# Tuning an antibody against a Methylophaga CZB domain-containing protein

The target is a CZB domain-containing protein from Methylophaga.

Target sequence: MQKIILMASTASFLNTVKLDHAVWKNQIYAAIDTENYQFSVNDHTQCRLGEWYYRGAGASEYVALNNFKAIEKPHEQVHVSGKAAIQAAANGDKAETLNMLSAMEHASIQVVSAIDDLLDEYFNQLHRYSK

Starting antibody Fv, with heavy (HC) and light (LC) chains each numbered sequentially: VH: EVQLQESGPSLVKPSQTLSLTCSVTGDSVTDGIWSWIRKFPGNKLEYMGYIFFNGITYYHPSLKSRISITRDTSKNQYYLQLNSVTTEDTATYYCASRARNVWGAGTTVTVSS VL: DIVLTQSPATLSVTPGDSVSLSCRASQSVSNYLHWYQQKSHESPRLLIKYISQSLSGIPSRFSGSGSGTDFTLSINSVETEDFGMYFCQQGLQAPRTFGGGTKLEIK

Here is the predicted structure of the unmutated complex.
Amino acid sequence: MQKIILMASTASFLNTVKLDHAVWKNQIYAAIDTENYQFSVNDHTQCRLGEWYYRGAGASEYVALNNFKAIEKPHEQVHVSGKAAIQAAANGDKAETLNMLSAMEHASIQVVSAIDDLLDEYFNQLHRYSK
Amino acid sequence: EVQLQESGPSLVKPSQTLSLTCSVTGDSVTDGIWSWIRKFPGNKLEYMGYIFFNGITYYHPSLKSRISITRDTSKNQYYLQLNSVTTEDTATYYCASRARNVWGAGTTVTVSS
Amino acid sequence: DIVLTQSPATLSVTPGDSVSLSCRASQSVSNYLHWYQQKSHESPRLLIKYISQSLSGIPSRFSGSGSGTDFTLSINSVETEDFGMYFCQQGLQAPRTFGGGTKLEIK
């Protein structure tokens, strides 16, 4: 019973974090579309995934899972690429803007995949303990 | 098998810097999260801080102005530095692997003139 | 900081007694509550993780229960090797904090 509740709450939180990143990316597109180049977005350590990862339950409870480490680099890349896209747009560099947005979207797919892999690993470990 | 061993001085004078080394075998300091914990006289435990596999650190807020946790990946060691110590820093200091749930044996440090 | 308050501070018992050690959190810690044992001249050892999950090699006489803010470590039929300090610890958020400990000693 407690294992199932913990699994569900973790999955719910991490799936909610995927939505947070969709909202974050939309802020990048909106800043470029409205030419708001002074728009400031958080870095990967300050968003809700970053809080969980470095200072929350992620750092405390999930570090032993192989797929925990795999989240870090693509997560950072989403934030770095999004900020770089705004900078390129501010410089009038259309080609670089599109390159950085593409890098941001690719990294975003990798974050989602890494979260799903972490959840699968976590559930498989709990299954082994339940037997 | 993962083993951690603390080393450093057993006596440090007030206002000096306490420097400890954790030597790690059986795992790499470039994987996981590596911690320093201390136990005061009177049996209180304090989680002082930790360093991630990517070098990002977290420090207990009460220590943030005077603590530093670093590593040397070539030696597979990580370090505690605590500046401006007082007698209230007298404790047994442990290094620990969060990922492996393994602690070092601990080293007792007395801060006294 | 999440404060963990353990009671009693000292528990004097005779081998064979069954005991319960209390840990209360200043706010909910979800399921991220763990119990450590520390015998004299040893480093702390993790006994129970996630409220009630025993580590491999931990005697079955140790069990954990509770939820949210109120947690209990139970030792059914204390043995002489069980005397020492017991700490609860929360892993929900930094700074990770320990309770003040309960000393289990021979009566």

Nothing here was measured: all structures and effects on binding are computed predictions.

## 1. HC position 99

HC Ala99 in CDR-H3 rests against target Val63. What does p.Ala99Tyr do?

Predicted affinity decreases, so the starting design remains the running best. The mutant cannot be placed reliably on the target, leaving the cause uncertain.

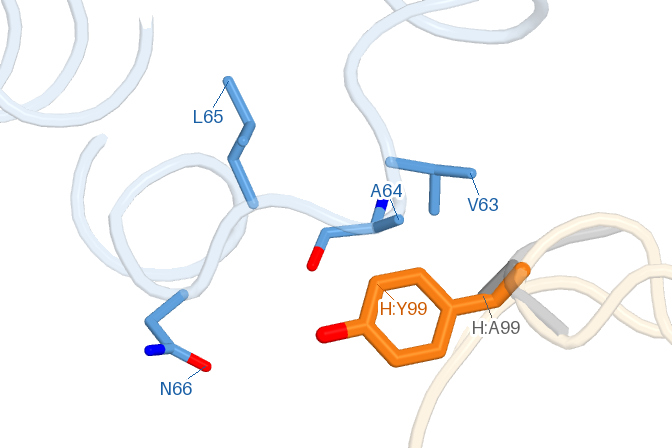
HC p.Ala99Tyr, overlaid on the earlier pose near target Val63 to Asn66, with the old side chain gray, the new orange and the target blue. In every panel, a dashed line is a polar contact in that particular model; the text follows the consensus of the predictions, so the two can differ.

## 2. CDR-H1 and CDR-L3

The backbone of HC Thr30 hydrogen-bonds to target Lys69, while LC Gln93 grazes target Arg55 and Gly56. What follows from HC p.Thr30Asp with LC p.Gln93Ser?

Predicted affinity holds steady, and neither mutation is kept. Asp30 only brushes Lys69, forming no salt bridge, and Ser93 stays peripheral.

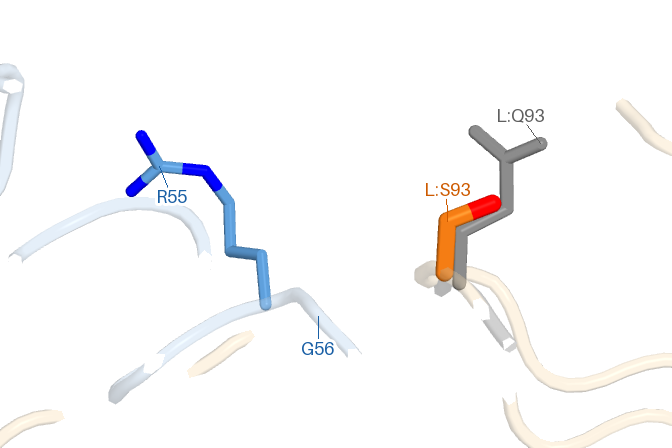
LC p.Gln93Ser beside target Arg55 and Gly56.

## 3. CDR-H1, CDR-H2 and CDR-L2

HC Thr30 bonds to target Lys69, HC Phe53 lies against target Tyr53, Lys69 and Glu72, and LC Tyr50 hydrogen-bonds to target Glu61. How do HC p.Thr30Arg, HC p.Phe53Leu and LC p.Tyr50Phe fare together?

They bring a predicted loss and are dropped. No dependable pose emerges. Removing the hydroxyl that bonds to Glu61 may hurt, as may a positive charge near Lys69.

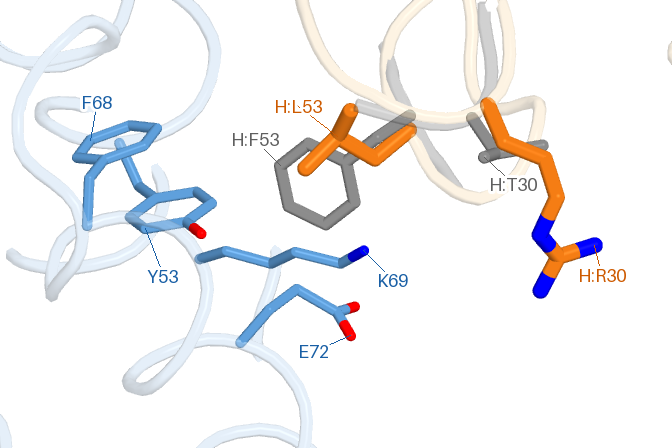
HC p.Phe53Leu and p.Thr30Arg, overlaid on the earlier pose near target Tyr53, Phe68, Lys69 and Glu72.

## 4. CDR-H2, CDR-L2 and CDR-L3

HC Ile56 touches target Tyr54, LC Gln53 has no steady partner, and the LC Gly91 backbone bonds to target Ser60. What about HC p.Ile56Arg, LC p.Gln53Glu and LC p.Gly91Arg?

Predicted affinity decreases, and the running best stands. With the pose unresolved, crowding where arginine replaces glycine is only one possible cause.

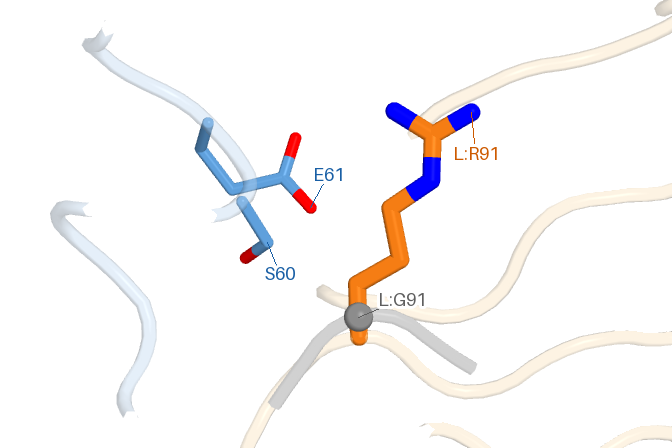
LC p.Gly91Arg beside target Ser60 and Glu61.

## 5. LC position 92

LC Leu92 in CDR-L3 makes a backbone-to-backbone hydrogen bond with target Ala57. Does p.Leu92His matter?

It gives a predicted loss, so leucine stays. The complex is uncertain, and a backbone contact does not explain the preference; the side chain might support the loop's shape.

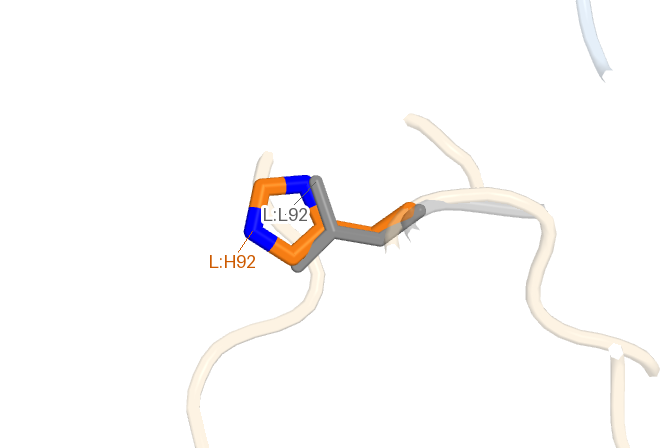
LC p.Leu92His, with no target residue close enough to draw.

## 6. CDR-H1, CDR-L1 and CDR-L2

HC Asp31 forms a salt bridge with target Lys69. LC Tyr32 touches target Leu6, Ala57, Glu61 and Tyr62, hydrogen-bonding to the last, and LC Ile51 skims target Gln2. What comes of HC p.Asp31His, LC p.Tyr32Phe and LC p.Ile51Phe?

The result is a predicted loss, and all are discarded. No pose is trustworthy, but removing both the carboxylate and the hydroxyl plausibly costs polar anchors.

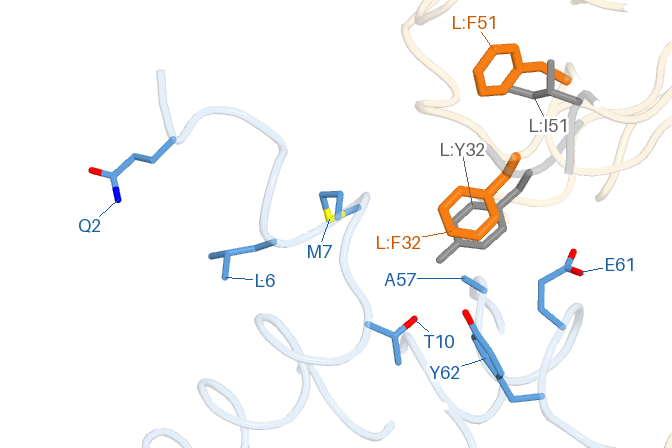
LC p.Tyr32Phe and p.Ile51Phe near target Gln2, Leu6, Glu61 and Tyr62.

## 7. LC position 94

LC Ala94 in CDR-L3 touches target Arg55 and bonds to it backbone to backbone. What happens with p.Ala94Trp?

Predicted affinity increases, making this the running best. Trp94 keeps both interactions, and its broad ring probably offers arginine a better surface. HC Tyr58 also gains contact with target Tyr54 and a hydrogen bond to Arg55, while HC Arg98 leaves target Val63.

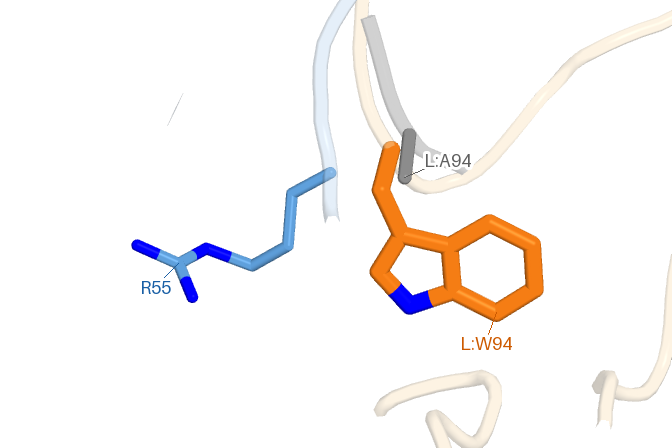
LC p.Ala94Trp beside target Arg55.

## 8. HC position 33 and LC position 96

HC Ile33 in CDR-H1 contacts target Ala59 and Val63. LC Arg96 in CDR-L3 now bonds to the backbone of target Arg55 and Gly56 and touches Ser60. How do HC p.Ile33Val and LC p.Arg96Gln compare?

The pair yields a predicted gain and is carried forward. Val33 retains Val63, Gln96 retains Ser60 and the Arg55 bond, and HC Phe52 contacts target Phe68. Smaller side chains, or less positive charge near Arg55, may improve the fit; neither mutation is isolated.

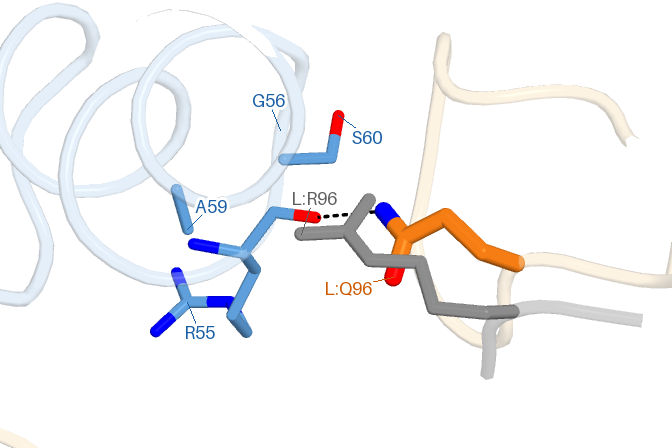
LC p.Arg96Gln among target Arg55, Gly56, Ala59 and Ser60.

## 9. CDR-H2 and CDR-L3

HC Tyr50 bonds to the target Tyr54 backbone, HC Phe53 touches target Tyr53, Lys69 and Glu72, and LC Gly91 bonds to target Ser60. Where do HC p.Tyr50Val, HC p.Phe53Ser and LC p.Gly91Arg lead?

Predicted affinity decreases sharply, and the mutant is rejected. Ser53 bonds to Glu72 and Arg91 adds contacts with Ser60 and target Glu61. However, Val50 has no steady partner, HC Phe52 loses target Tyr53 and Phe68, and HC Thr30 loses its Lys69 bond. The new contacts probably cannot replace the aromatic packing.

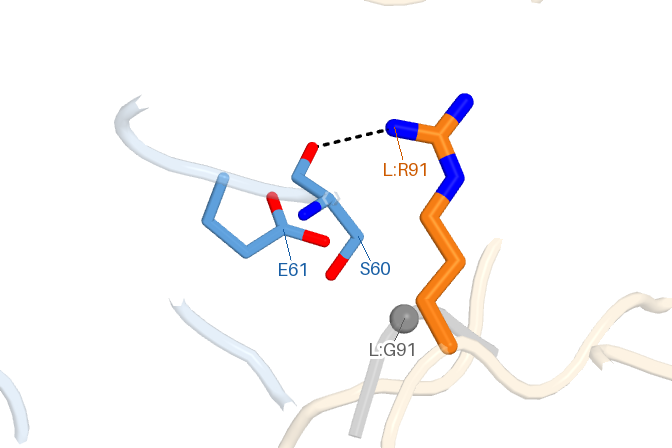
LC p.Gly91Arg beside target Ser60 and Glu61.

## 10. CDR-H2, CDR-H3 and CDR-L3

HC Tyr50, HC Arg98 and LC Leu92 bond to the target backbone at Tyr54, Ala59 and Ala57, respectively. What is the effect of HC p.Tyr50Glu, HC p.Arg98Trp and LC p.Leu92Phe?

A large predicted loss rules them out. The pose is unreliable, though a second setback involving HC Tyr50 suggests that its ring and hydroxyl matter.

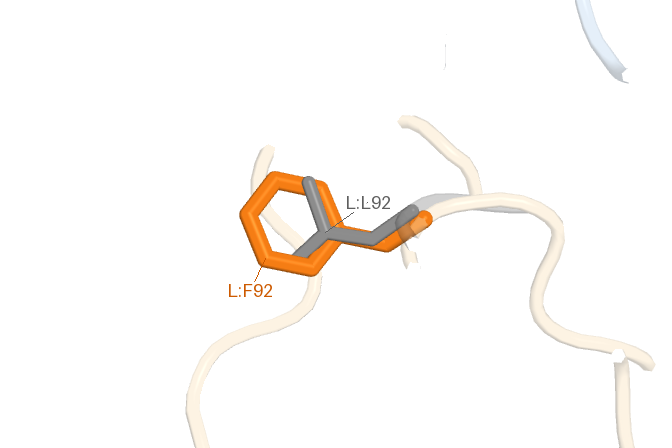
LC p.Leu92Phe, overlaid on the earlier pose, with no target residue close enough to draw.

## 11. HC position 32

HC Gly32 in CDR-H1 just brushes target Val63. What does p.Gly32Glu change?

Predicted affinity is essentially unchanged, so it is set aside. Glu32 remains marginal. HC Ala99 gains target Ala64, but HC Thr30, HC Phe53 and LC Gln96 lose their links to target Lys69, Tyr53 and Arg55, respectively.

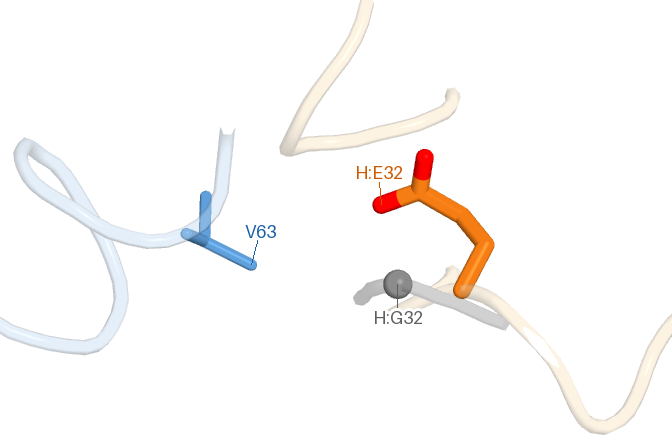
HC p.Gly32Glu beside target Val63.

## 12. CDR-H1, CDR-H2 and CDR-L2

HC Asp31 pairs with target Lys69, HC Phe52 nestles among target Tyr53, Tyr54, Ala59 and Phe68, and LC Ile51 meets target Gln2. What do HC p.Asp31Trp, HC p.Phe52Ile and LC p.Ile51Phe produce?

Predicted affinity decreases greatly, and none is retained. No convincing pose forms. Giving up both a salt bridge and the ring within an aromatic cluster is a likely cause.

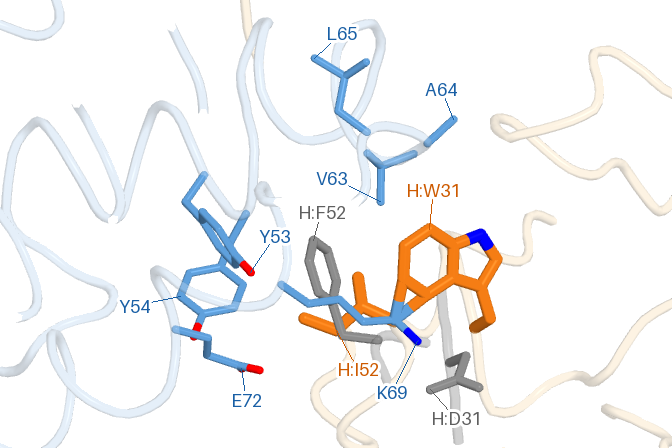
HC p.Phe52Ile and p.Asp31Trp near target Tyr53, Tyr54, Val63, Lys69 and Glu72.

## 13. CDR-H2, CDR-L1 and CDR-L2

HC Asn54 hydrogen-bonds to target Tyr54 and Glu72. LC Asn31 touches target Leu6, and LC Gln53 now touches target Lys3. How do HC p.Asn54Ser, LC p.Asn31Tyr and LC p.Gln53Glu perform?

A predicted gain makes this the running best. Ser54 keeps the Glu72 bond, Tyr31 spreads across target Gln2, Ile5 and Leu6, and Glu53 forms a salt bridge with Lys3. Covering this N-terminal helix and matching its charge may both help. Glu53 also appeared in mutant 4, whose loss may therefore reflect its companions.

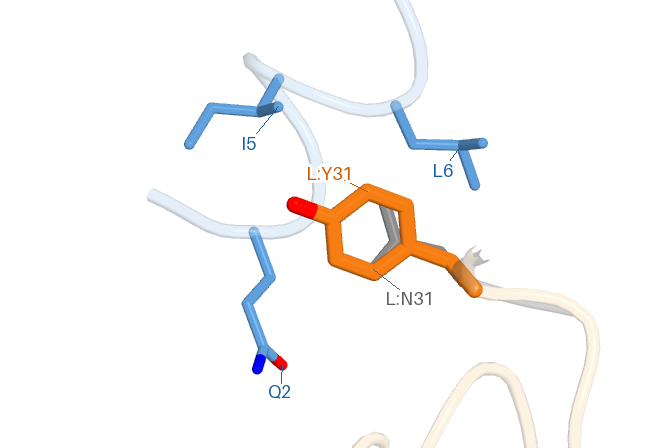
LC p.Asn31Tyr against target Gln2, Ile5 and Leu6.

## 14. CDR-H1 and CDR-H2

HC Gly32 skims target Val63, HC Ile56 touches target Tyr54, and HC Tyr58 touches Tyr54 and Arg55. What happens when HC p.Gly32Glu joins HC p.Ile56Leu and p.Tyr58Phe?

Predicted affinity increases, and all three enter the running best. Each keeps its partners, HC Ser54 adds a backbone bond to target Glu72, and the links lost in mutant 11 disappear again. Since Glu32 alone was neutral earlier, a better nonpolar fit around Tyr54 is a reasonable guess.

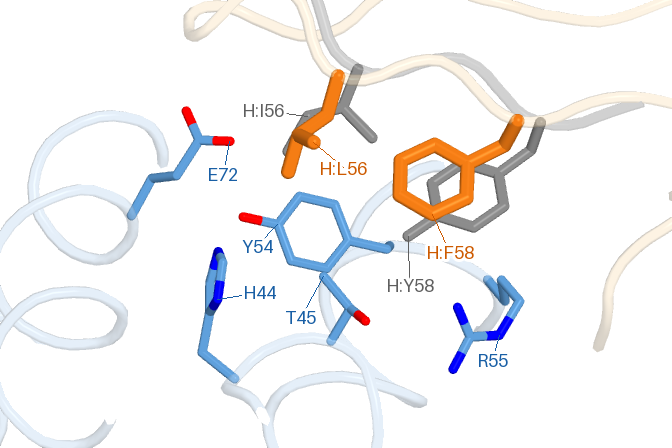
HC p.Ile56Leu and p.Tyr58Phe near target His44, Thr45, Tyr54, Arg55 and Glu72.

## 15. HC position 54

HC Ser54 in CDR-H2 bonds to target Glu72 through backbone and side chain. What does the reversion p.Ser54Asn do?

Predicted affinity decreases, so serine stays. Asn54 keeps both bonds and adds packing against Glu72, and LC Gln96 regains its bond to target Arg55. These contacts do not explain the loss; perhaps the smaller residue suits the loop better.

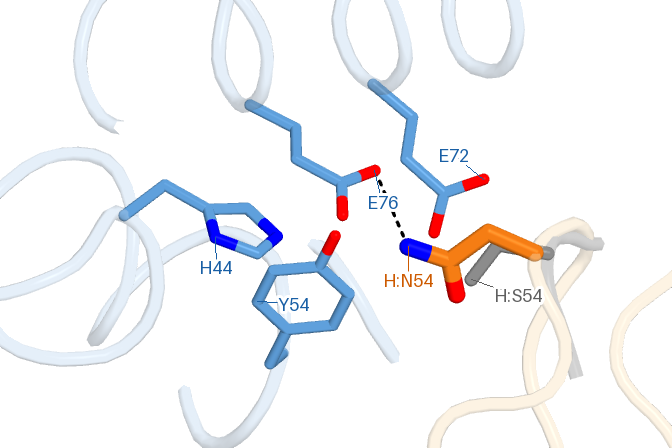
HC p.Ser54Asn near target His44, Tyr54, Glu72 and Glu76.

## 16. HC position 98

HC Arg98 in CDR-H3 bonds to the target Ala59 backbone. Does p.Arg98Lys make a difference?

Predicted affinity is about level, and arginine is retained. Lys98 only grazes target Ala59, Ser60 and Val63, and LC Gly91 loses its Ser60 bond. Those hydrogen bonds seem dispensable here.

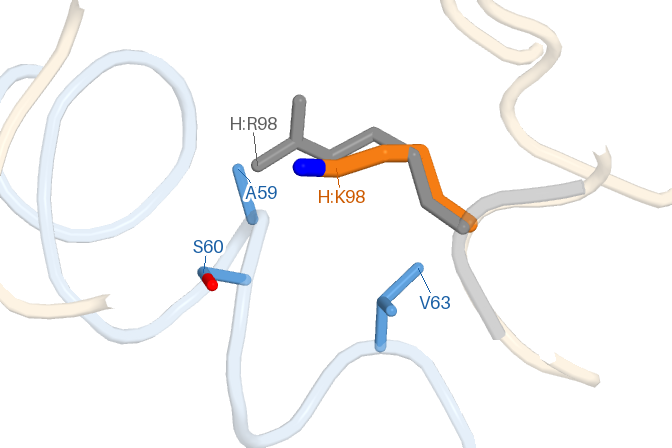
HC p.Arg98Lys near target Ala59, Ser60 and Val63.

## 17. CDR-H3 and CDR-L3

HC Ala99 touches target Val63 and Ala64, LC Leu92 bonds to target Ala57, and LC Gln93 skims target Arg55 and Gly56. What results from HC p.Ala99Tyr, LC p.Leu92Ile and LC p.Gln93Met?

There is a predicted loss, and the running best stands. Tyr99 adds target Glu61, Ile92 keeps its backbone bond, Met93 stays peripheral, and HC Thr30 regains target Lys69. The contacts offer no explanation, but positions 99 and 92 each suffered when changed alone.

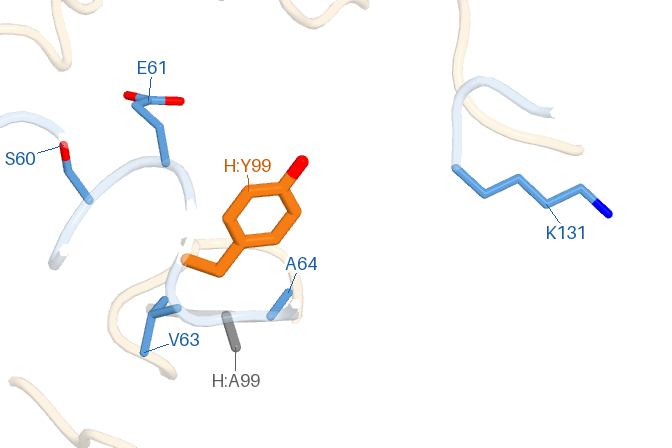
HC p.Ala99Tyr near target Ser60, Glu61, Val63, Ala64 and Lys131.

## What the predictions favor

Mutant 14 is the overall best, with a confidently modelled interface and a large predicted gain over the start. It carries HC Glu32, Val33, Ser54, Leu56 and Phe58, with LC Tyr31, Glu53, Trp94 and Gln96.

Final sequence: VH: EVQLQESGPSLVKPSQTLSLTCSVTGDSVTDEVWSWIRKFPGNKLEYMGYIFFSGLTFYHPSLKSRISITRDTSKNQYYLQLNSVTTEDTATYYCASRARNVWGAGTTVTVSS VL: DIVLTQSPATLSVTPGDSVSLSCRASQSVSYYLHWYQQKSHESPRLLIKYISESLSGIPSRFSGSGSGTDFTLSINSVETEDFGMYFCQQGLQWPQTFGGGTKLEIK

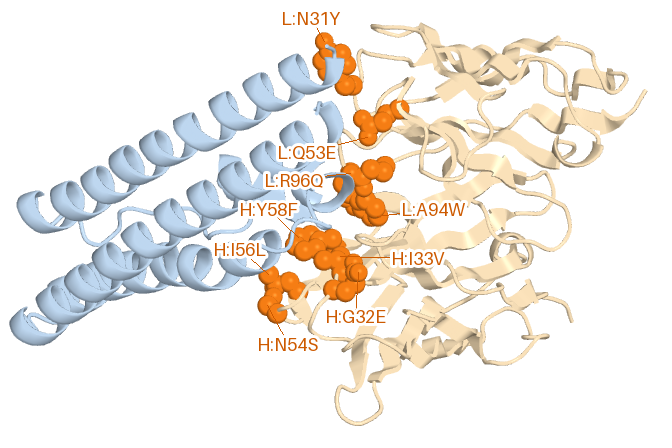
The final complex, with the target pale blue, the binder pale orange and side chains that differ from the start as orange spheres.

The predictions favor aromatic and nonpolar cover for target Tyr53, Tyr54, Arg55 and Phe68, supplied by HC Tyr50, Phe52, Phe53, Leu56 and Phe58 and by LC Trp94. They favor acids opposite the target's lysines: HC Asp31 for Lys69 and LC Glu53 for Lys3. LC Tyr31 covers the target's N-terminal helix, while LC Tyr32, His34 and Tyr50 provide hydrogen bonds to target Glu61 and Tyr62.

Modest side chains suit the rest: HC Val33 and Ala99 at target Val63, HC Ser54 at target Glu72, and LC Gly91 and Gln96 at target Ser60.

The predictions argue against tyrosine at HC 99, asparagine at HC 54 and histidine at LC 92. Less certainly, because the mutations came in groups, they discourage stripping the CDR-H2 rings, replacing HC Asp31, removing the hydroxyls of LC Tyr32 and Tyr50, or putting arginine at LC 91. Extra contacts alone do not ensure a predicted gain.